Mutational analysis of a nanobody against a cyanobacterial MpsC domain

The starting design is a nanobody (VHH) that has no well-defined position on its target, a Na+-translocating membrane potential-generating system MpsC domain-containing protein from Cyanobacteriota. All structures and effects on binding described here come from computation, not from experiment.

The target sequence, possibly a single domain of the protein, is: MNSSALPTRGQLERTLSQRVQAFYRTQLGHQPSRVQCYIADGKITIVLEDSITKPEQLLMENGQEQLAEKVRSDLDKALHPQLSTMIQEIVGIKVVDIFSDATFDTGRSGTIVVLEEAPQLRESQPKRSREENAGVSDE

The starting nanobody is: QVQLVESGGGLVQAEGSLRLSCLVSGDLFNVNIAGWYRQAPGKQREFVARIYRTGSTDYADSVRGRFTISKDNSKKTLYLQMGSLQPEDTAVYYCRLFFLDDYWGQGTQVTVSS

Co-folded model of the target and the binder:
Amino acid sequence: MNSSALPTRGQLERTLSQRVQAFYRTQLGHQPSRVQCYIADGKITIVLEDSITKPEQLLMENGQEQLAEKVRSDLDKALHPQLSTMIQEIVGIKVVDIFSDATFDTGRSGTIVVLEEAPQLRESQPKRSREENAGVSDE
Amino acid sequence: QVQLVESGGGLVQAEGSLRLSCLVSGDLFNVNIAGWYRQAPGKQREFVARIYRTGSTDYADSVRGRFTISKDNSKKTLYLQMGSLQPEDTAVYYCRLFFLDDYWGQGTQVTVSS
């Protein structure tokens, strides 16, 4: 098998995080301060910190909270096709569904990407000493 | 190393057919997403078709129903069957493998005369 050519989960997650951050800067003119991407089975979880744009913040500050929420929802729907294309190219697996939501109170947004199947990944070796020390808490 | 070599291009009359081939050397064929792109003179390179490792496919709207992408894993070859060709399909066609990085062939010319 061609397992030596496969990325590790961590390599793929870092590539996703970098590309997603650039994607939002390019599309919305606002770069999230932090992007975390996690791959589990056939799903990708994307969490953005500081994801609310200045126009959305202005609407919130002027008491137009329902409009700000609708703007976020409509932007997410408009961006999903391009985000899906980028993710498919990075992971090599077709995106079959994508969900987004945001909270203005903390400025976070979250996206769940459902893939047709799990990406093929090179397995990282677990450290053996961690399993032998299960149940011991430091700090 | 991954090398991609396209073949099967040429001159064909409108409504004709061509089959493009892309022979892939190296270990990445079965783990990559593969596809075809084209570039007409004076235009940007555009997506034509892709096939995922799973066998699922996507097509540009302009070629849906006329072109078929497929692959033969034993021969490490990607195919594009092009039917009902029109003059606007005239372009250099490029084979692409994509998995974190792009791998491109040199292209093969397809010319459709009216």

Residues are numbered sequentially along each chain, without an antibody numbering scheme. All mutations are in the nanobody, and each mutant is compared with its parent, the best design up to that point.

The mutant V31I + S56L + T57N has reduced predicted binding. It enlarges a hydrophobic side chain in CDR1 and replaces two small hydroxyl-bearing residues in CDR2. Neither parent nor mutant is placed reliably, so contacts cannot explain the difference.

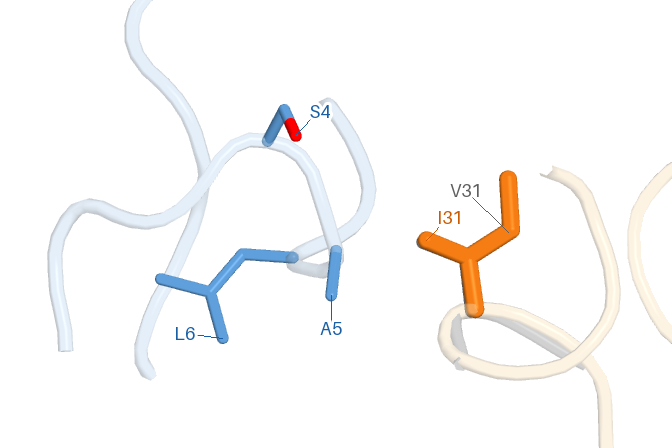
V31I near target S4, A5 and L6, with the parent superposed on the mutant's pose; in all close-ups the old side chain is gray, the new one orange and target residues blue. Dashes in these pictures mark polar contacts in a single prediction; a bond that most other predictions lack is treated as absent in the text.

With L28Y + Y52K + S56N, the modelled interaction gets weaker. CDR1 gains an aromatic ring, while CDR2 trades one for a positive charge and acquires an amide. The pose stays uncertain, and the three effects cannot be separated.

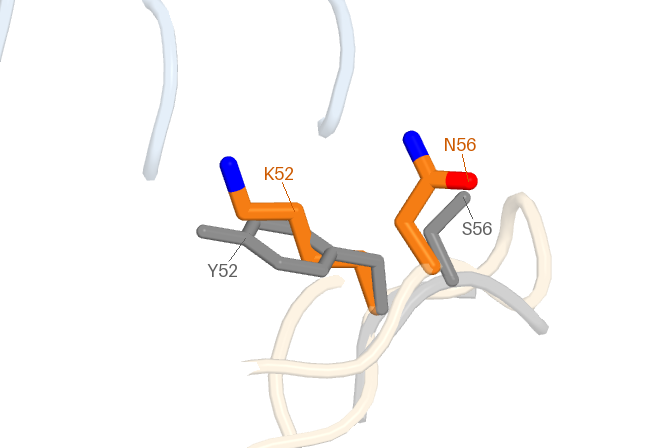
Y52K and S56N, with the parent superposed on the mutant's pose and no target residue near enough to draw.

Y52S alone reduces predicted binding. Serine keeps a hydroxyl at this CDR2 position but gives up the ring. The lost surface may matter, although there are no dependable contacts to confirm this.

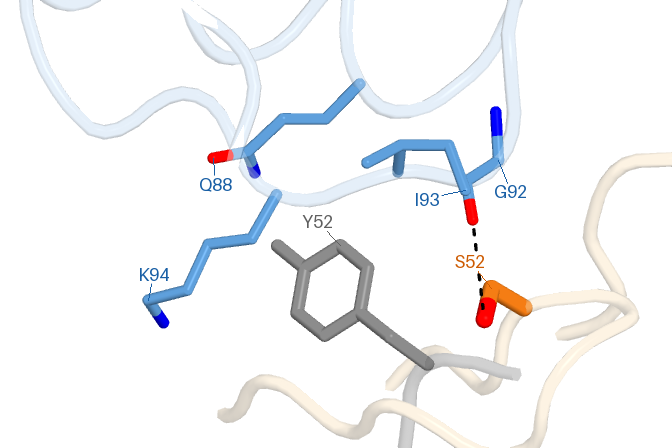
Y52S beside target Q88, G92, I93 and K94.

Y52L also weakens the modelled interaction, again without a settled pose. Leucine is hydrophobic and larger than serine, so nonpolar character alone seems not to replace the tyrosine.

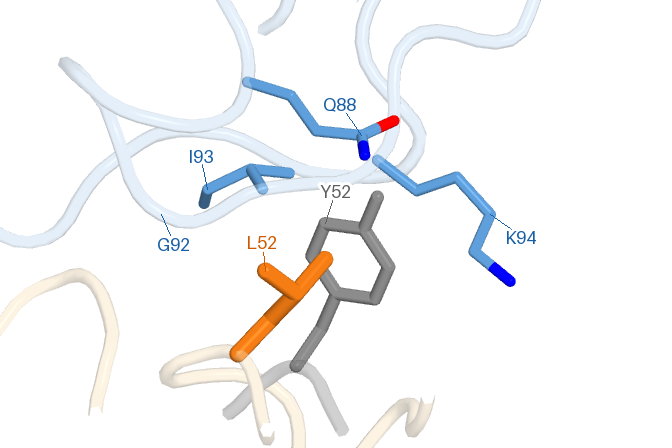
Y52L beside target Q88, G92, I93 and K94.

For D58F + F98L + L100K, predicted binding falls. An acid in CDR2 becomes aromatic, while CDR3 loses a ring and gains a charge. The placement remains too uncertain to trace the loss to any one of them.

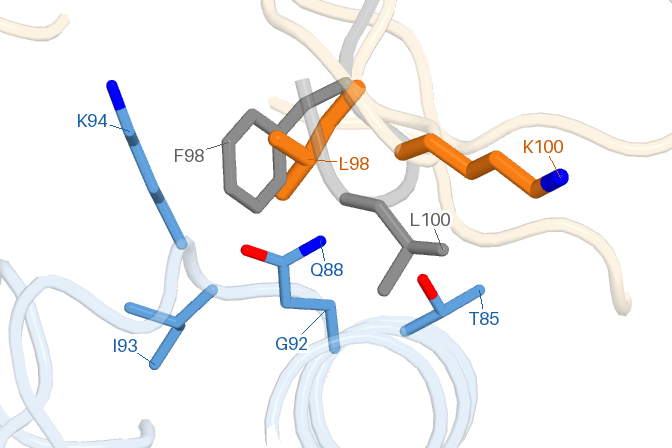
F98L and L100K with target T85, Q88, G92, I93 and K94, the parent superposed on the mutant's pose.

Y52R gives a weaker modelled interaction and leaves the pose unresolved. Small polar, aliphatic and long basic side chains have now each fared worse than tyrosine, which suggests that position 52 prefers an aromatic ring.

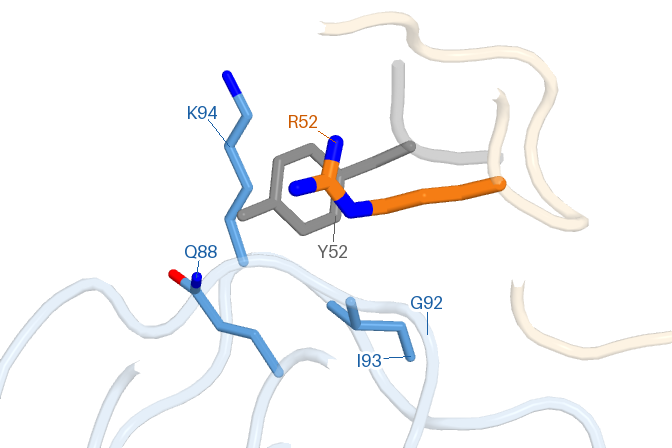
Y52R beside target Q88, G92, I93 and K94.

The combination Y52N + R53T + F98N reduces predicted binding. Three large side chains in CDR2 and CDR3 become smaller, neutral and polar. The result fits a need for the ring at 52, but no reliable interface is available to test that reading.

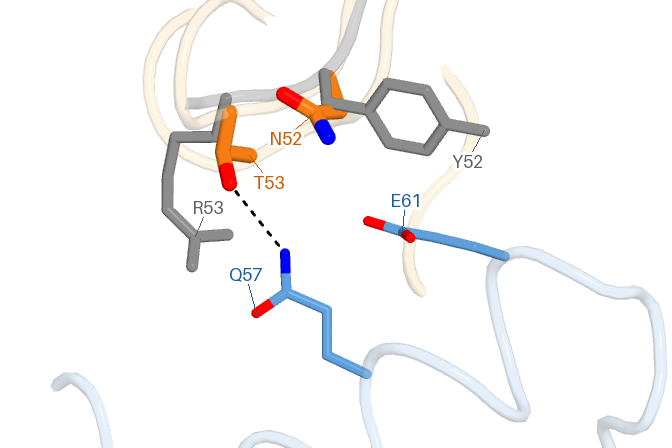
R53T and Y52N with target Q57 and E61, the parent superposed on the mutant's pose.

F98S improves predicted binding and becomes the parent. The nanobody now takes up a defined pose, in which the new CDR3 serine only grazes target E89. So light a contact is unlikely to account for the gain. More plausibly, removing the bulky phenylalanine lets the surrounding loops settle against the target. Leucine and asparagine at 98 were tried only alongside other mutations, so their own effects are unknown.

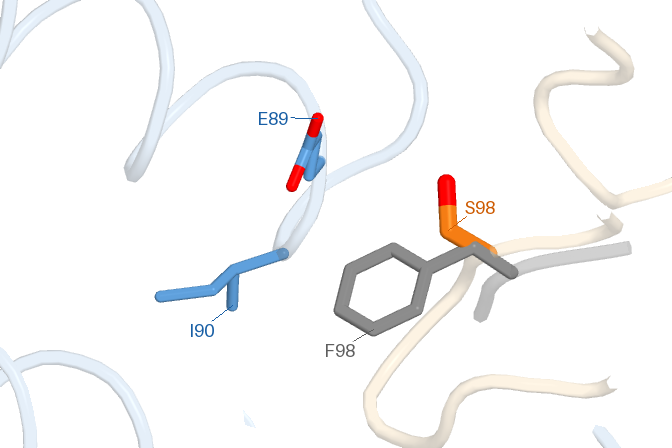
F98S beside target E89 and I90.

On this parent, I33S + R53N + R96N sharply reduces predicted binding. In the parent, I33 of CDR1 lies against target Q88 and G92, and R53 of CDR2 rests on target I93 and Q120, hydrogen bonding to the latter. R96 of CDR3 forms a salt bridge with target E89. The mutant shortens all three side chains, removes two positive charges and loses the defined pose, perhaps because all three loops are disturbed at once.

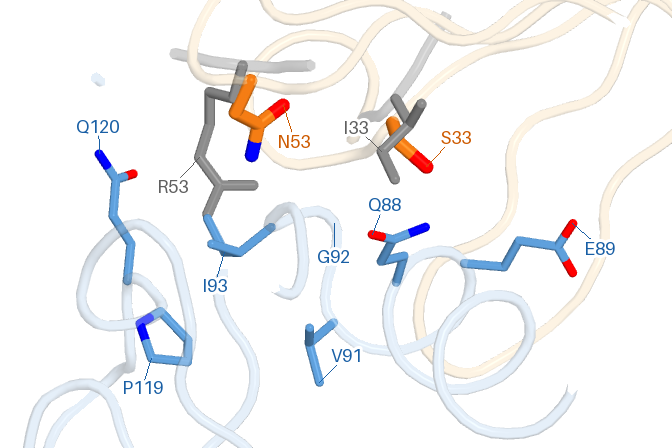
R53N and I33S with target Q88, E89, V91, G92, I93, P119 and Q120.

The mutant T54R + D58Y + F99W has a much weaker modelled interaction, with no reliable pose. In the parent's CDR2, T54 hydrogen bonds to target E116 and touches E117, while D58 pairs with target K94. F99 in CDR3 sits on a largely nonpolar patch formed by target P7, I90, V91 and G92. Tyrosine cannot keep the salt bridge, and arginine or tryptophan may be too large for its site; any of these could be responsible.

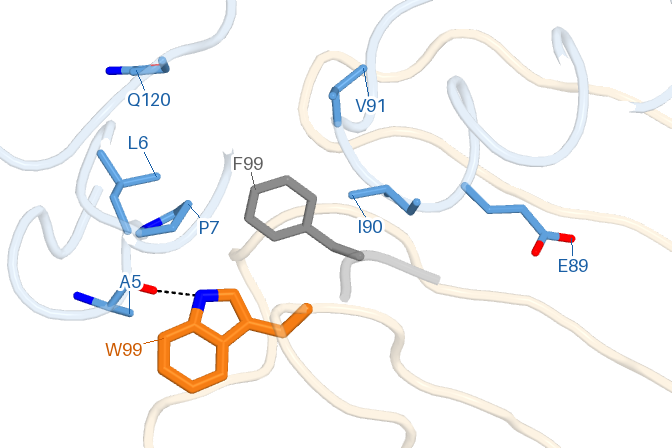
F99W among target A5, L6, P7, E89, I90, V91 and Q120.

I33Y on its own greatly reduces predicted binding. The packing of isoleucine against target Q88 and G92 gives way to an uncertain pose. Contact with a glycine means a close approach to the target backbone, which probably leaves too little room for a rigid aromatic ring.

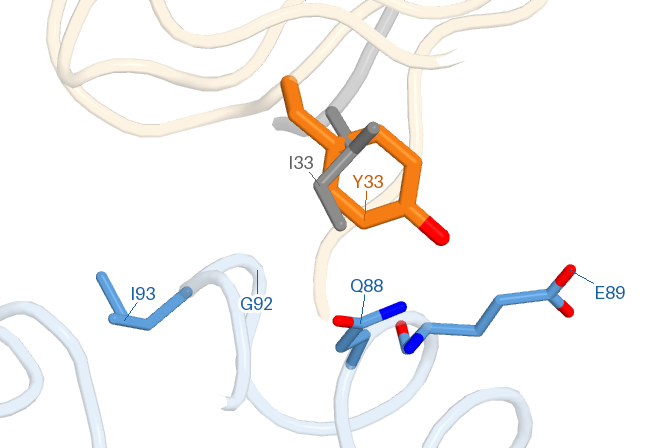
I33Y beside target Q88, E89, G92 and I93.

With L28Y, the modelled interaction again gets much weaker and the defined pose is lost. The parent's leucine only brushes target A5, so its contacts do not explain a loss of this size. Tyrosine might alter the conformation of CDR1.

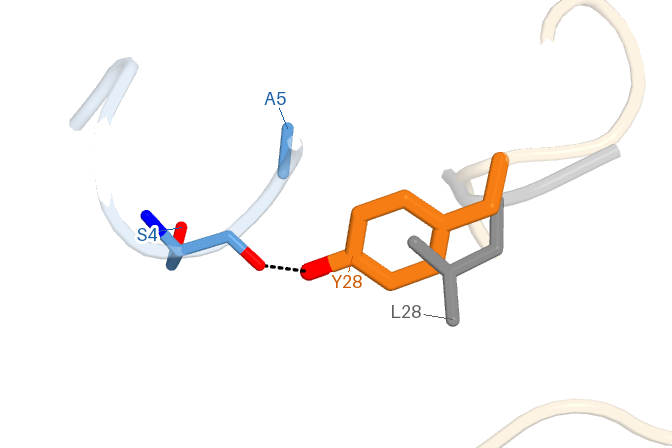
L28Y near target S4 and A5.

R53N leaves predicted binding essentially unchanged, and the parent is kept. Asparagine gives up the arginine's packing on target I93 and its hydrogen bond to Q120, retaining only a faint contact with Q120. CDR3 adjusts too: F99 leaves target P7, and L100 exchanges target T15 for A5. The arginine therefore seems dispensable here, and the earlier loss with I33S + R53N + R96N more likely involves position 33, position 96 or the combination.

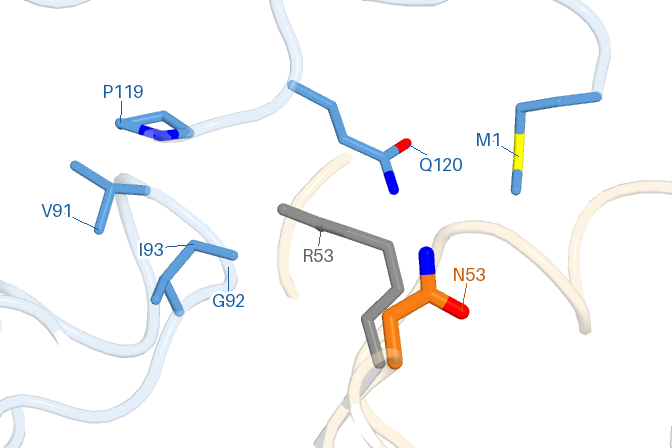
R53N with target M1, V91, G92, I93, P119 and Q120.

The modelled interaction gets stronger with I33L, which is carried forward. Leucine keeps the contact with target Q88 but packs against E89 instead of G92. Elsewhere, nanobody V31 gains packing on target Q120, R96 on target E89 and L100 on target L12, while F99 loses its contact with target I90. Leucine has the same size as isoleucine but branches farther from the backbone, which may let the loops seat better. Taken with the tyrosine result, this suggests that a medium-sized aliphatic side chain fits best here.

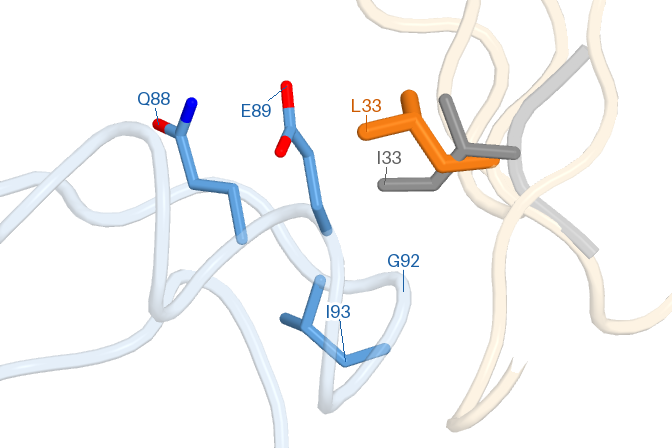
I33L beside target Q88, E89, G92 and I93.

N32A + Y52F + L100I greatly improves predicted binding, and this mutant becomes the parent. Position 32 in CDR1 makes no persistent target contact before or after. F52 loses the tyrosine's hydrogen bond to target Q88 but still packs on Q88, I93 and K94. This agrees with the earlier substitutions at 52: the ring appears to matter more than the hydroxyl.

In CDR3 of the same mutant, I100 keeps the leucine's packing on target P7 and its backbone-to-backbone hydrogen bond with target I90. It leaves target L12 and T15, and its backbone gains a hydrogen bond to target R19. Nearby, D101 forms a salt bridge with R19, S98 hydrogen bonds to the backbone of target E89, and F99 reaches target L6. A better-seated CDR3 is a plausible source of the gain, but none of the three mutations is tested alone.

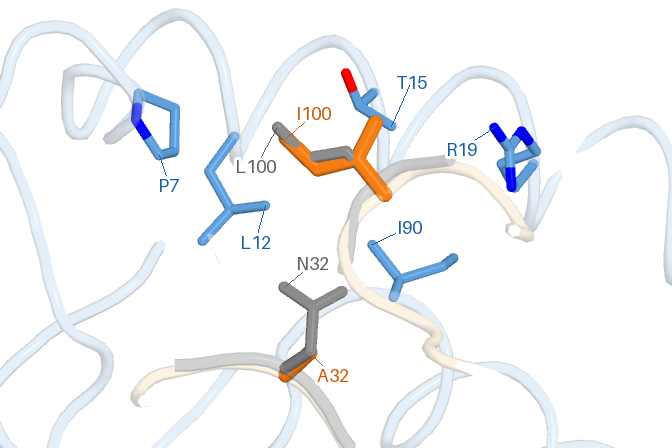
L100I and N32A with target P7, L12, T15, R19 and I90.

Predicted binding is about the same with N30S + T54S + R96W, so the parent stands. S30 in CDR1 just reaches target M1, where asparagine had no lasting contact. S54 preserves the hydrogen bond to target E116 but, lacking threonine's methyl group, no longer packs on E116 and E117. W96 still lies against target E89, without the salt bridge. R53 meanwhile swaps packing on target Q120 for a hydrogen bond to the backbone of target A118. These changes may each be minor, or they may offset one another.

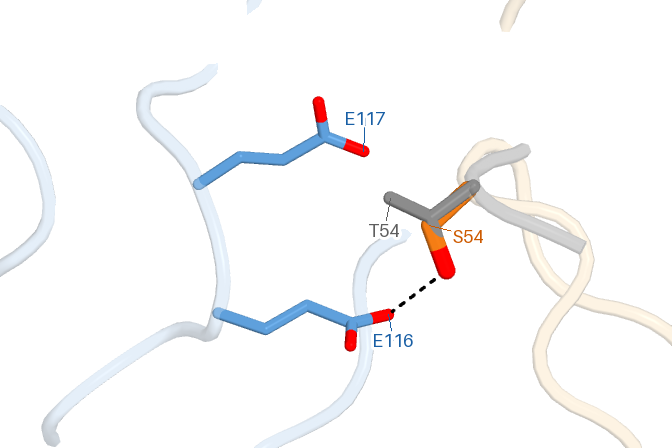
T54S beside target E116 and E117.

N30S + R50K + R96W likewise makes no appreciable difference to the modelled interaction and is not retained. S30 again grazes target M1, and lysine at 50 in CDR2 touches target Q88 as lightly as arginine does. W96 keeps the packing on target E89, but that salt bridge is lost, as is the one between nanobody D58 and target K94. Neither charge pair appears indispensable in this background.

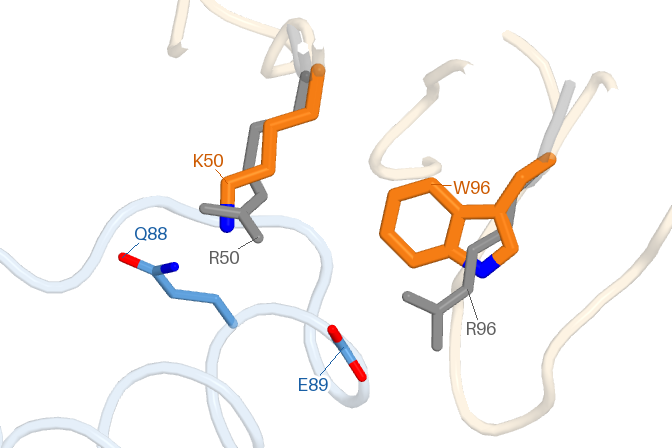
R96W and R50K with target Q88 and E89.

The best design overall thus carries N32A + I33L + Y52F + F98S + L100I. Its interface is modelled with confidence, and its predicted binding is far better than that of the starting design.

Its sequence is: QVQLVESGGGLVQAEGSLRLSCLVSGDLFNVALAGWYRQAPGKQREFVARIFRTGSTDYADSVRGRFTISKDNSKKTLYLQMGSLQPEDTAVYYCRLSFIDDYWGQGTQVTVSS

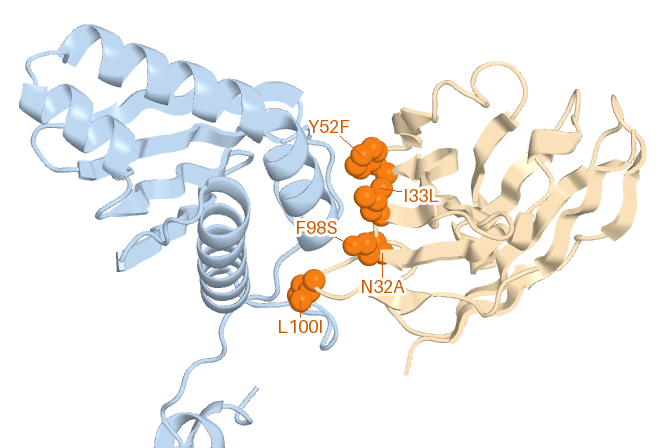
The final complex, with the target in pale blue, the nanobody in pale orange and the side chains that differ from the start as orange spheres.

The predictions favor a binder centred on the target's helix end and adjoining loop, from Q88 to K94. There they favor leucine at nanobody position 33 against Q88 and E89, an aromatic ring at 52 across Q88, I93 and K94, and a small serine at 98 that can reach the E89 backbone. Hydrophobic side chains cover the neighbouring surface: F99 lies on target L6, P7 and V91, V31 on target L6 and Q120, and I100 on target P7, with its backbone bonded to target I90 and R19.

Polar contacts surround this core. Nanobody D101 pairs with target R19, and the hydroxyls of T54 and S56 bond to target E116. The salt bridges from nanobody R53, D58 and R96 to target E117, K94 and E89, respectively, suit the local charges but appear less critical. The predictions argue against tyrosine at 28 or 33, phenylalanine at 98 and the non-aromatic residues tried at 52. They also disfavor shortening 33, 53 and 96 together, or enlarging 54, 58 and 99 together.